Student: The target is a MarR family transcriptional regulator from Rhodospirillaceae: MPPPLPTTPVPALVLPQQRLLLQLVAMSGDIAVTHTAPSSILWRTLDECVAQRWVDRTEISPGVYKVTLRPRGRAIARAEEAGAPPGADT

The starting nanobody is: QVQLQESGGGLVQAGGSLRLSCAASGSTSRIVLTGWYRQAPGKEREQVAGIFSSGSTVYADSVKGRFTISRDNDTVYLQMNSLKPEDTAVYYCAANDAVTYSSDDEKEYWGQGTQVTVSS

Predicted structure:
């Protein structure tokens, strides 16, 4: 990964629905979702969280995906609870 | 494979403007997020702005109201207005897709960086 990332993650730029999804997964553990409504806010929000590398999405059977929280996504879920200011994880 | 080519950096006086461009080529249809990141000397890299394929945008608080991210086809722009010396950094374009289902399948595409220097 060039150039290398810093040793501490940068502050995340998070939309409200993305944060809510991350908090849900943090509270409930891995969730299973189906790809039945690709334009739904859930699926779009999931796409965005995968693209930000906050979650993993693994197909466990045809059309069914397991969503797993990555460390960066867990940090974002916790940051709102701690009231972290911009740049708090620098 | 996706290739990103940045352009538009340079030297500008405080209060001035620059427009950065990030042209993507290759397998671009699966990109969900394109973003601009910056790293100043001695500081950690930070996300400045991002645009999702849906058109939704995010901005760092330090640039809100001054920077605007936009996309036209496979090119993403960062319009930087009211530049300050604190904006001096190397700016990187990065793009991610949503097809990664495990750590081994992660895709992350980076440009080479473009220097932005704002003199006081």
């Amino acid at each position: 990964m060039p150039p290398p990332l810093p040793t501490t993650p940068v502050p995340a730029l998070v939309l409200p629905q993305q944060r809510l999804l991350l908090q849900l997964v943090a509270m409930s553990g891995d969730i299973a979702v189906t790809h039945t409504a690709p334009s739904s806010i859930l699926w779009r929000t999931l796409d965005e969280c995968v693209a930000q590398r906050w979650v993993d999405r693994t197909e466990i059977s045809p059309g069914v995906y397991k969503v797993t929280l990555r460390p960066r996504g867990r940090a974002i879920a916790r940051a709102e609870e701690a009231g972290a200011p911009p740049g708090a994880d620098t | 494979q996706v290739q990103l080519q940045e352009s538009g950096g340079g030297l500008v006086q405080a209060g001035g403007s620059l427009r950065l461009s990030c042209a993507a080529s290759g397998s671009t249809s699966r990109i969900v997020l394109t973003g601009w990141y910056r790293q100043a000397p001695g500081k950690e890299r930070e996300q400045v702005a991002g645009i999702f394929s849906s058109g939704s945008t995010v901005y760092a608080d330090s640039v809100k109201g001054r920077f605007t991210i936009s996309r036209d086809n496979d090119t993403v722009y960062l319009q930087m207005n009211s530049l300050k010396p604190e904006d001096t950094a190397v700016y990187y374009c990065a793009a991610n897709d949503a097809v990664t289902y495990s750590s081994d399948d992660e895709k992350e595409y980076w440009g080479q960086g473009t220097q932005v220097t704002v003199s006081s």

Tutor: The structures and binding effects discussed here are all predicted, not measured.

Student: Numbering each chain sequentially, what does p.Asn96Glu in CDR3 do?

Tutor: It gives a poorer predicted binder. Asn96 rests against target Ala51 and hydrogen-bonds to its backbone, whereas the variant has no reliable pose. Charged glutamate cannot donate a hydrogen bond as the amide can, which may be the cost.

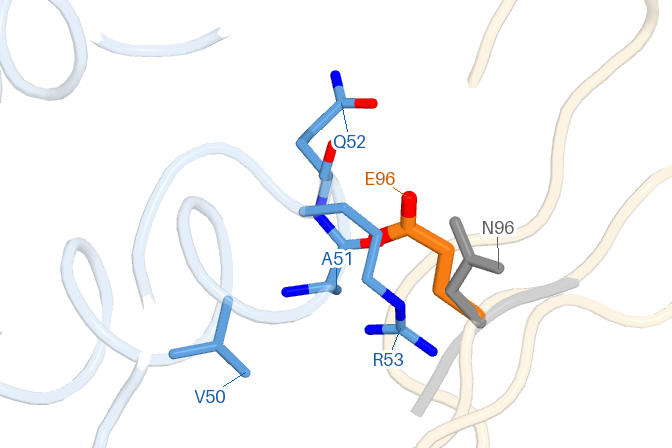
The p.Asn96Glu variant is laid onto the earlier pose, with the old side chain gray, the new one orange and target Val50 to Arg53 blue. Dashes in these pictures mark polar contacts in a single prediction; only those that persist from model to model count as bonds in the text.

Student: And p.Phe52Tyr in CDR2?

Tutor: This is a better predicted binder and becomes the running best. Phe52 lies against target Leu15, Gln18 and Glu48. Tyrosine still contacts all three and forms hydrogen bonds with target Gln18 and Gln52, so its hydroxyl seems to suit this partly polar site. Binder Ser54 also gains contact with target Arg44.

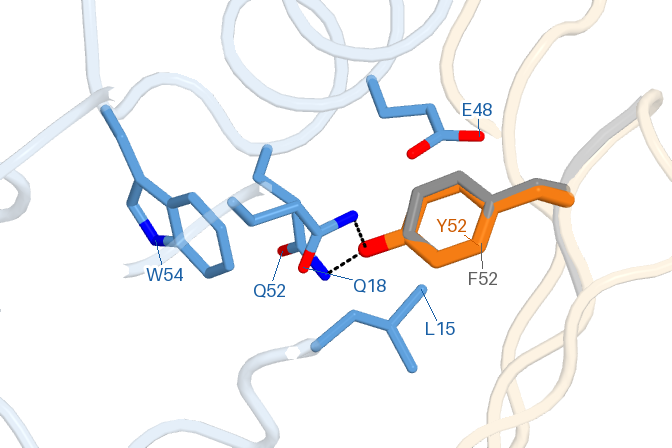
The p.Phe52Tyr site is shown with target Leu15, Gln18, Glu48 and Gln52.

Student: What about p.Tyr52Met, p.Ser56Arg and p.Thr100Ile together?

Tutor: They make a far poorer predicted binder, with no dependable pose. Ser56 in CDR2 only grazes target Leu15, as Thr100 in CDR3 does target Arg57 and Tyr65. Losing the well-connected Tyr52 is the likeliest cause, but this trial cannot separate the three.

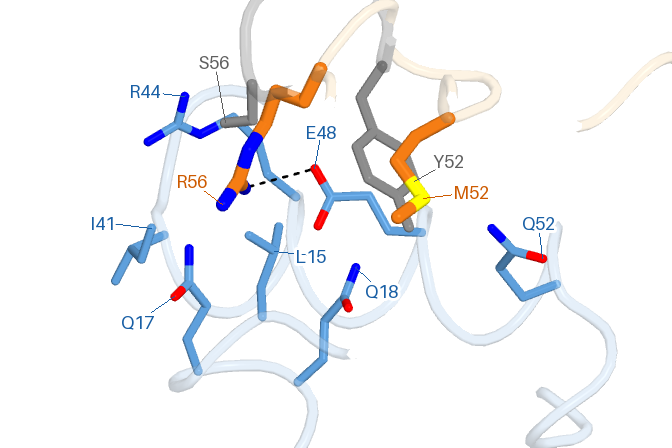
Here p.Tyr52Met and p.Ser56Arg appear near target Leu15, Gln18, Glu48 and Gln52.

Student: How does p.Tyr52Leu fare alone?

Tutor: It is a far poorer predicted binder and cannot be placed with confidence. Leucine has neither the flat ring nor the hydroxyl that reaches the target's glutamines, suggesting that hydrophobicity alone is insufficient.

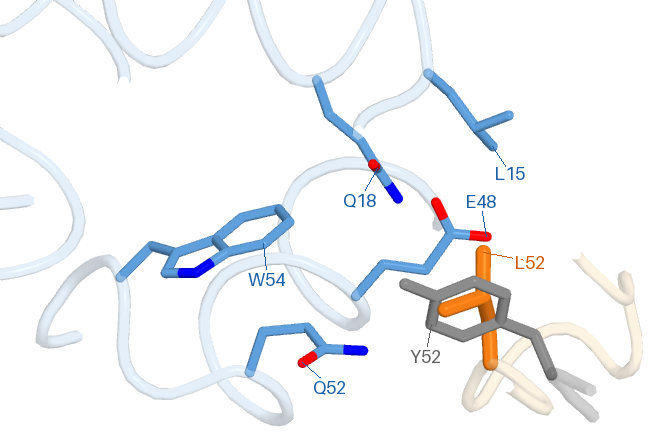
Target Leu15, Gln18, Glu48 and Gln52 surround p.Tyr52Leu.

Student: And p.Tyr52Gly with p.Val99Ser and p.Ser102Pro?

Tutor: The result is a far poorer predicted binder of uncertain placement. Glycine removes the whole Tyr52 side chain. Val99 and Ser102 have no lasting target contact, though replacing them could also reshape CDR3.

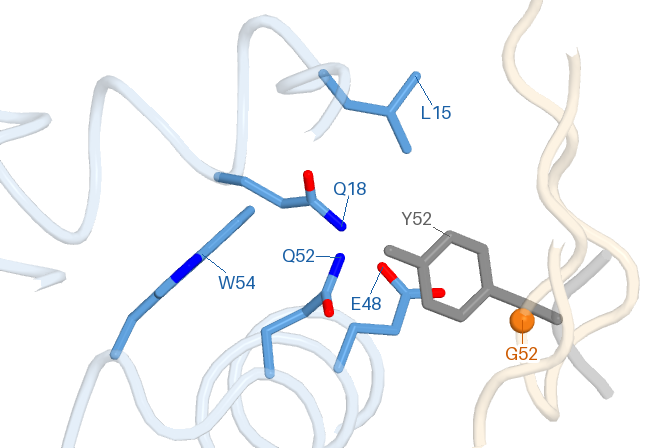
The p.Tyr52Gly site is drawn with target Leu15, Gln18, Glu48 and Gln52.

Student: What happens with p.Ser54Glu in CDR2?

Tutor: It is probably a poorer predicted binder. Ser54 touches target Arg44 and hydrogen-bonds to target Glu48. Glutamate loses that bond and only brushes Arg44, perhaps because it is too long and brings one acid near another.

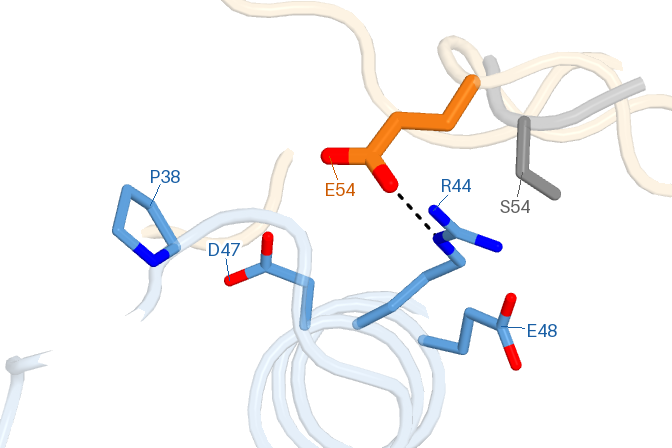
Target Arg44, Asp47 and Glu48 are shown around p.Ser54Glu.

Student: And p.Thr100Asp in CDR3?

Tutor: That yields a far better predicted binder, the new running best. Threonine skims target Arg57 and Tyr65, while aspartate has no steady partner, so local contacts don't explain the gain.

The pose shifts, however. Binder Gln47 now hydrogen-bonds to the backbone of target Leu13, binder Ala60 rests against that leucine, and binder Ser56 bonds to target Glu48. These may outweigh lost packing on target Leu15, Asp47 and Ala51.

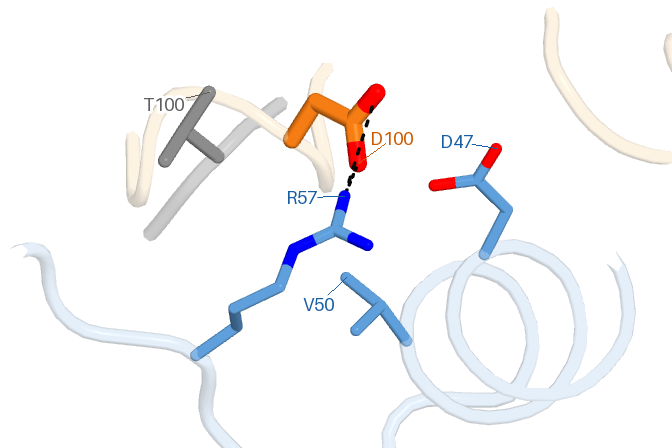
For p.Thr100Asp, the old binder is laid onto the new pose beside target Asp47, Val50 and Arg57.

Student: What does p.Ser56Asp do?

Tutor: It makes a far poorer predicted binder. Aspartate contacts target Leu15 and hydrogen-bonds to target Gln17, but serine's bond to target Glu48 gives way to a close pair of negative charges. The pose moves, and binder Ser54 loses its Glu48 bond too. Repulsion plausibly contributes in this setting.

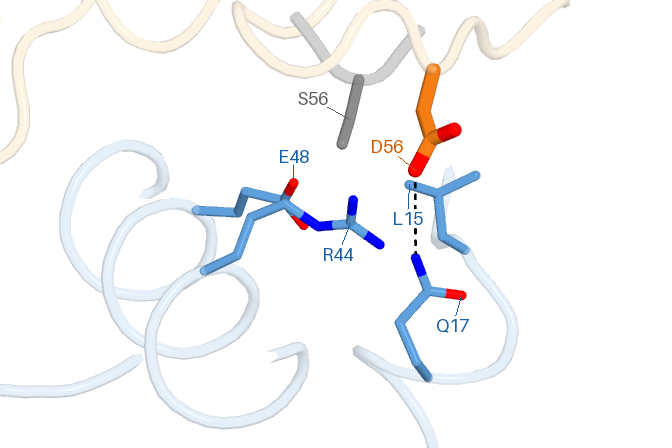
The p.Ser56Asp site is shown with target Leu15, Gln17, Arg44 and Glu48.

Student: How about p.Val58Ile, p.Val99Met and p.Lys107Glu?

Tutor: Together they give a far poorer predicted binder. In CDR2, Ile58 keeps valine's packing on target Leu13 and Leu15. In CDR3, position 99 stays marginal, while Glu107 loses the backbone hydrogen bond Lys107 makes to target Arg53. The shifted pose also parts binder Ser56 from target Glu48. No single substitution can be blamed.

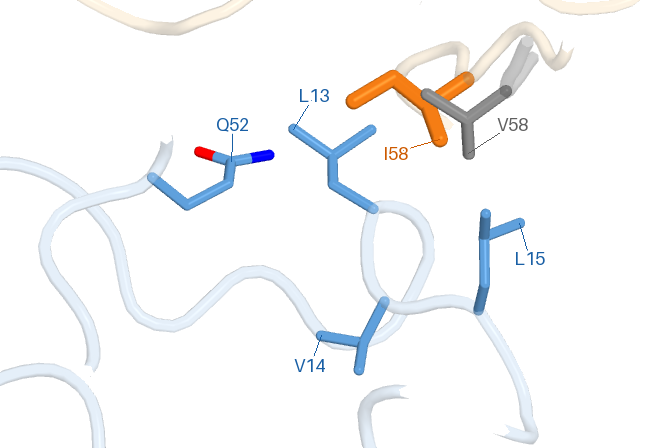
Here p.Val58Ile appears with target Leu13, Val14 and Leu15.

Student: And p.Glu106Ile in CDR3?

Tutor: This one is a poorer predicted binder. Glu106 forms a salt bridge with target Arg53. Isoleucine lies against that arginine and target Val50 but cannot pair with the charge. The pose shifts and binder Ser54 and Ser56 both lose their bonds to target Glu48, so the added packing apparently fails to compensate.

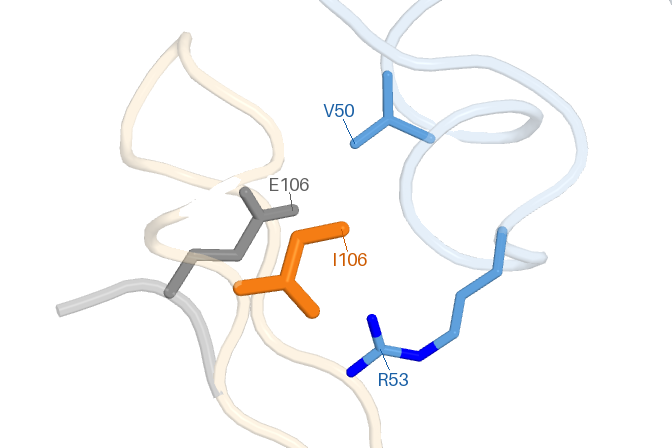
For p.Glu106Ile, the old binder is laid onto the new pose beside target Val50 and Arg53.

Student: What about p.Tyr59Arg in CDR2?

Tutor: A far poorer predicted binder results. Either side chain makes only glancing contact with target Leu13, so the contacts don't explain it.

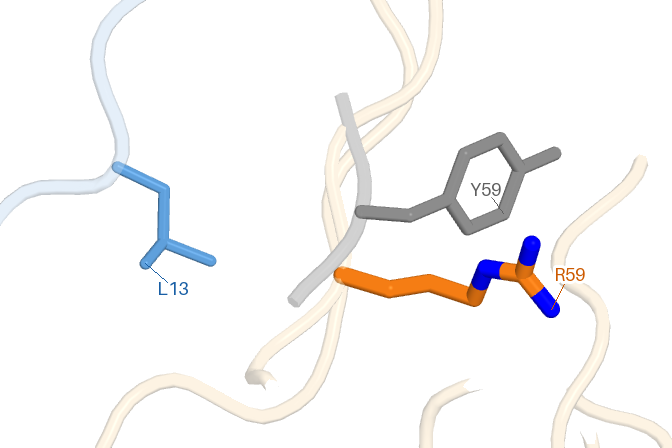
Target Leu13 is drawn beside p.Tyr59Arg.

Student: How does p.Tyr52Asp fare?

Tutor: It is a far poorer predicted binder, without a trustworthy pose. In the running best, Tyr52 bonds to target Gln18 and Gln52 and leans on target Glu48 and Ala51. Aspartate is probably too short to do the same, and would put negative charge near Glu48.

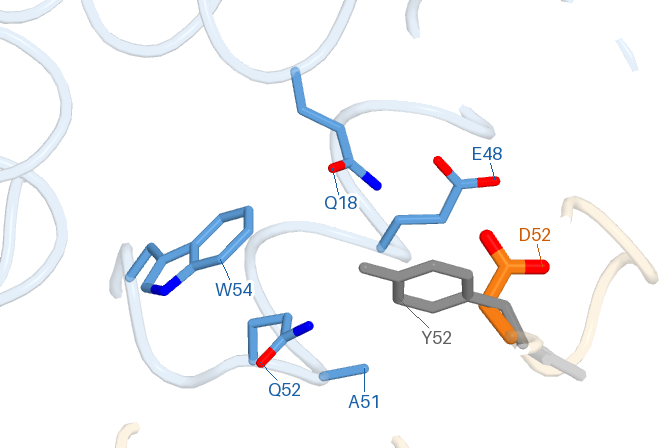
The p.Tyr52Asp variant is laid onto the earlier pose near target Gln18, Glu48, Ala51 and Gln52.

Student: And p.Ser54Asp?

Tutor: That gives a far poorer predicted binder. Aspartate gains a salt bridge with target Arg44, but sits close to the acidic target Glu48, to which serine hydrogen-bonds. Binder Ser56 loses its bond there as well. Both acidic substitutions at 54 suggest that a small neutral donor fits better.

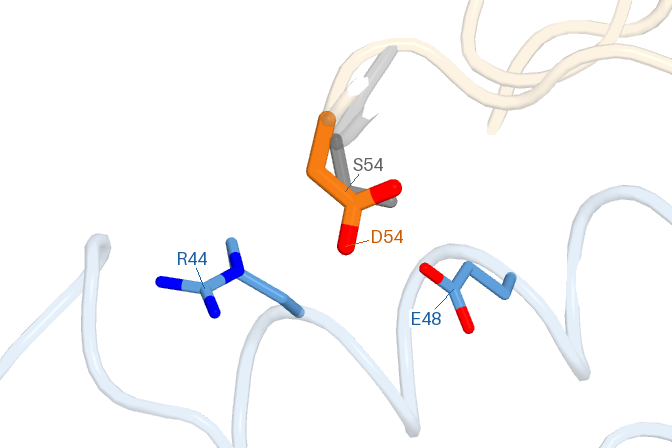
For p.Ser54Asp, the old binder is laid onto the new pose beside target Arg44 and Glu48.

Student: What does p.Tyr59Phe do?

Tutor: It produces a far poorer predicted binder. Both rings scarcely reach target Leu13, yet the pose shifts, and binder Gln47 and Ser56 lose their hydrogen bonds to the target. Since arginine also fares badly, Tyr59 may support the binder's own conformation.

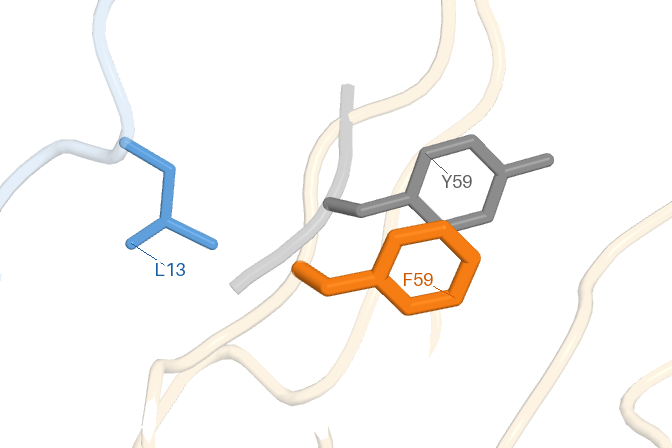
The p.Tyr59Phe site is shown with target Leu13.

Student: What about p.Ser56Asp, p.Asp97Lys and p.Lys107Tyr together?

Tutor: The combination is a better predicted binder, and all three enter the running best. Asp56 again trades the bond to target Glu48 for contact with target Leu15 and a bond to target Gln17, but in this shifted pose it avoids the close approach to Glu48. In CDR3, Lys97 grazes target Ala51 where Asp97 has no steady contact, and Tyr107 lies against target Arg53 in place of a backbone hydrogen bond.

Because p.Ser56Asp alone does far worse, one or both CDR3 substitutions seem to offset or alter its effect.

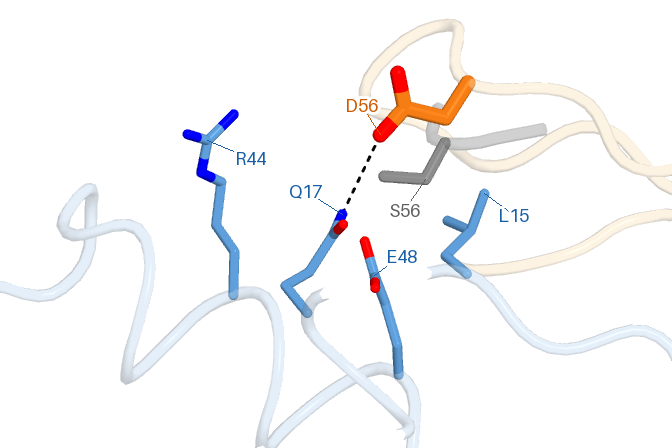
Target Leu15, Gln17, Arg44 and Glu48 are drawn around p.Ser56Asp.

Student: And p.Ser102Asp in CDR3?

Tutor: Predicted binding is about the same, so the running best stands. Serine has no persistent contact and aspartate only brushes target Thr58, as suits a peripheral position. Binder Trp110 gains contact with target Pro2 to no evident benefit.

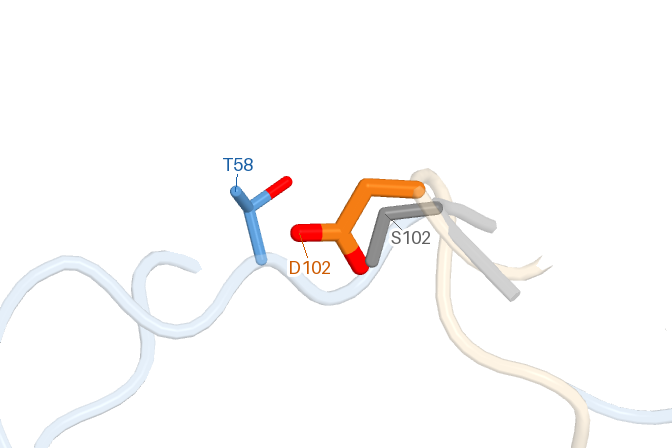
Here p.Ser102Asp appears beside target Thr58.

Student: How does p.Tyr101Glu fare?

Tutor: It is a comparable predicted binder and is not carried forward. Both side chains rest against target Asp56. Glu101 adds a hydrogen bond to target Thr58 and a backbone-to-backbone bond with target Arg57, but its charge near that aspartate may cancel the gain.

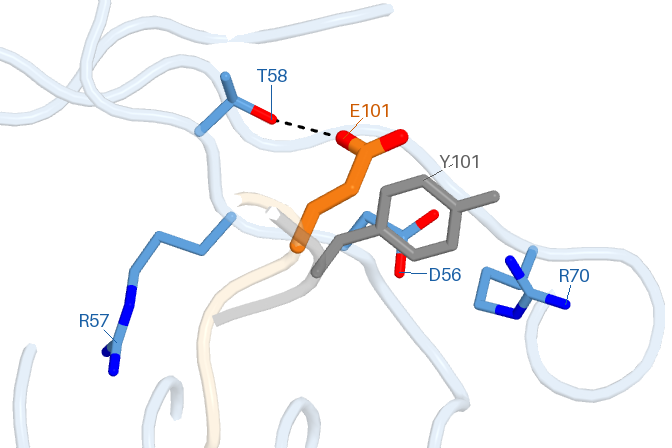
The p.Tyr101Glu site is shown with target Asp56, Arg57, Thr58 and Arg70.

Student: Which design is best overall?

Tutor: The one carrying p.Phe52Tyr, p.Ser56Asp, p.Asp97Lys, p.Thr100Asp and p.Lys107Tyr. It is a far better predicted binder than the start, with a confidently modelled interface: QVQLQESGGGLVQAGGSLRLSCAASGSTSRIVLTGWYRQAPGKEREQVAGIYSSGDTVYADSVKGRFTISRDNDTVYLQMNSLKPEDTAVYYCAANKAVDYSSDDEYEYWGQGTQVTVSS

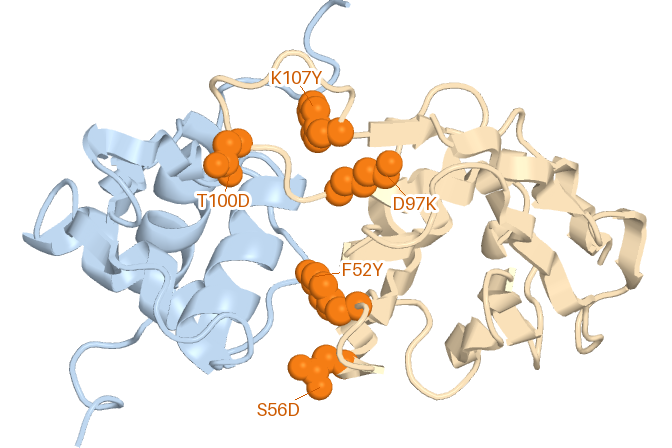
The whole final complex shows the target in pale blue, the binder in pale orange and the side chains that differ from the start as orange spheres.

Student: So what does this target want from a binder?

Tutor: The predictions favor tyrosine at binder position 52, with its ring against target Leu15 and Glu48 and its hydroxyl bonding to target Gln18 and Gln52. Binder Gln47, Val58 and Ala60 cover target Leu13, while the hydrophobic Val32 and Leu33 of CDR1 meet the target helix bearing Glu48, Ala51 and Gln52.

In CDR3, they favor an amide at 96 for the backbone of target Ala51, and aspartate at 100, which in the final design forms a salt bridge with target Arg57. Binder Asp56, Lys97 and Tyr107 are supported only as a set.

They argue against nonaromatic residues at binder position 52, an acid at 54, aspartate at 56 on its own, and swapping Glu106 for isoleucine. They also favor keeping Tyr59, although it hardly meets the target.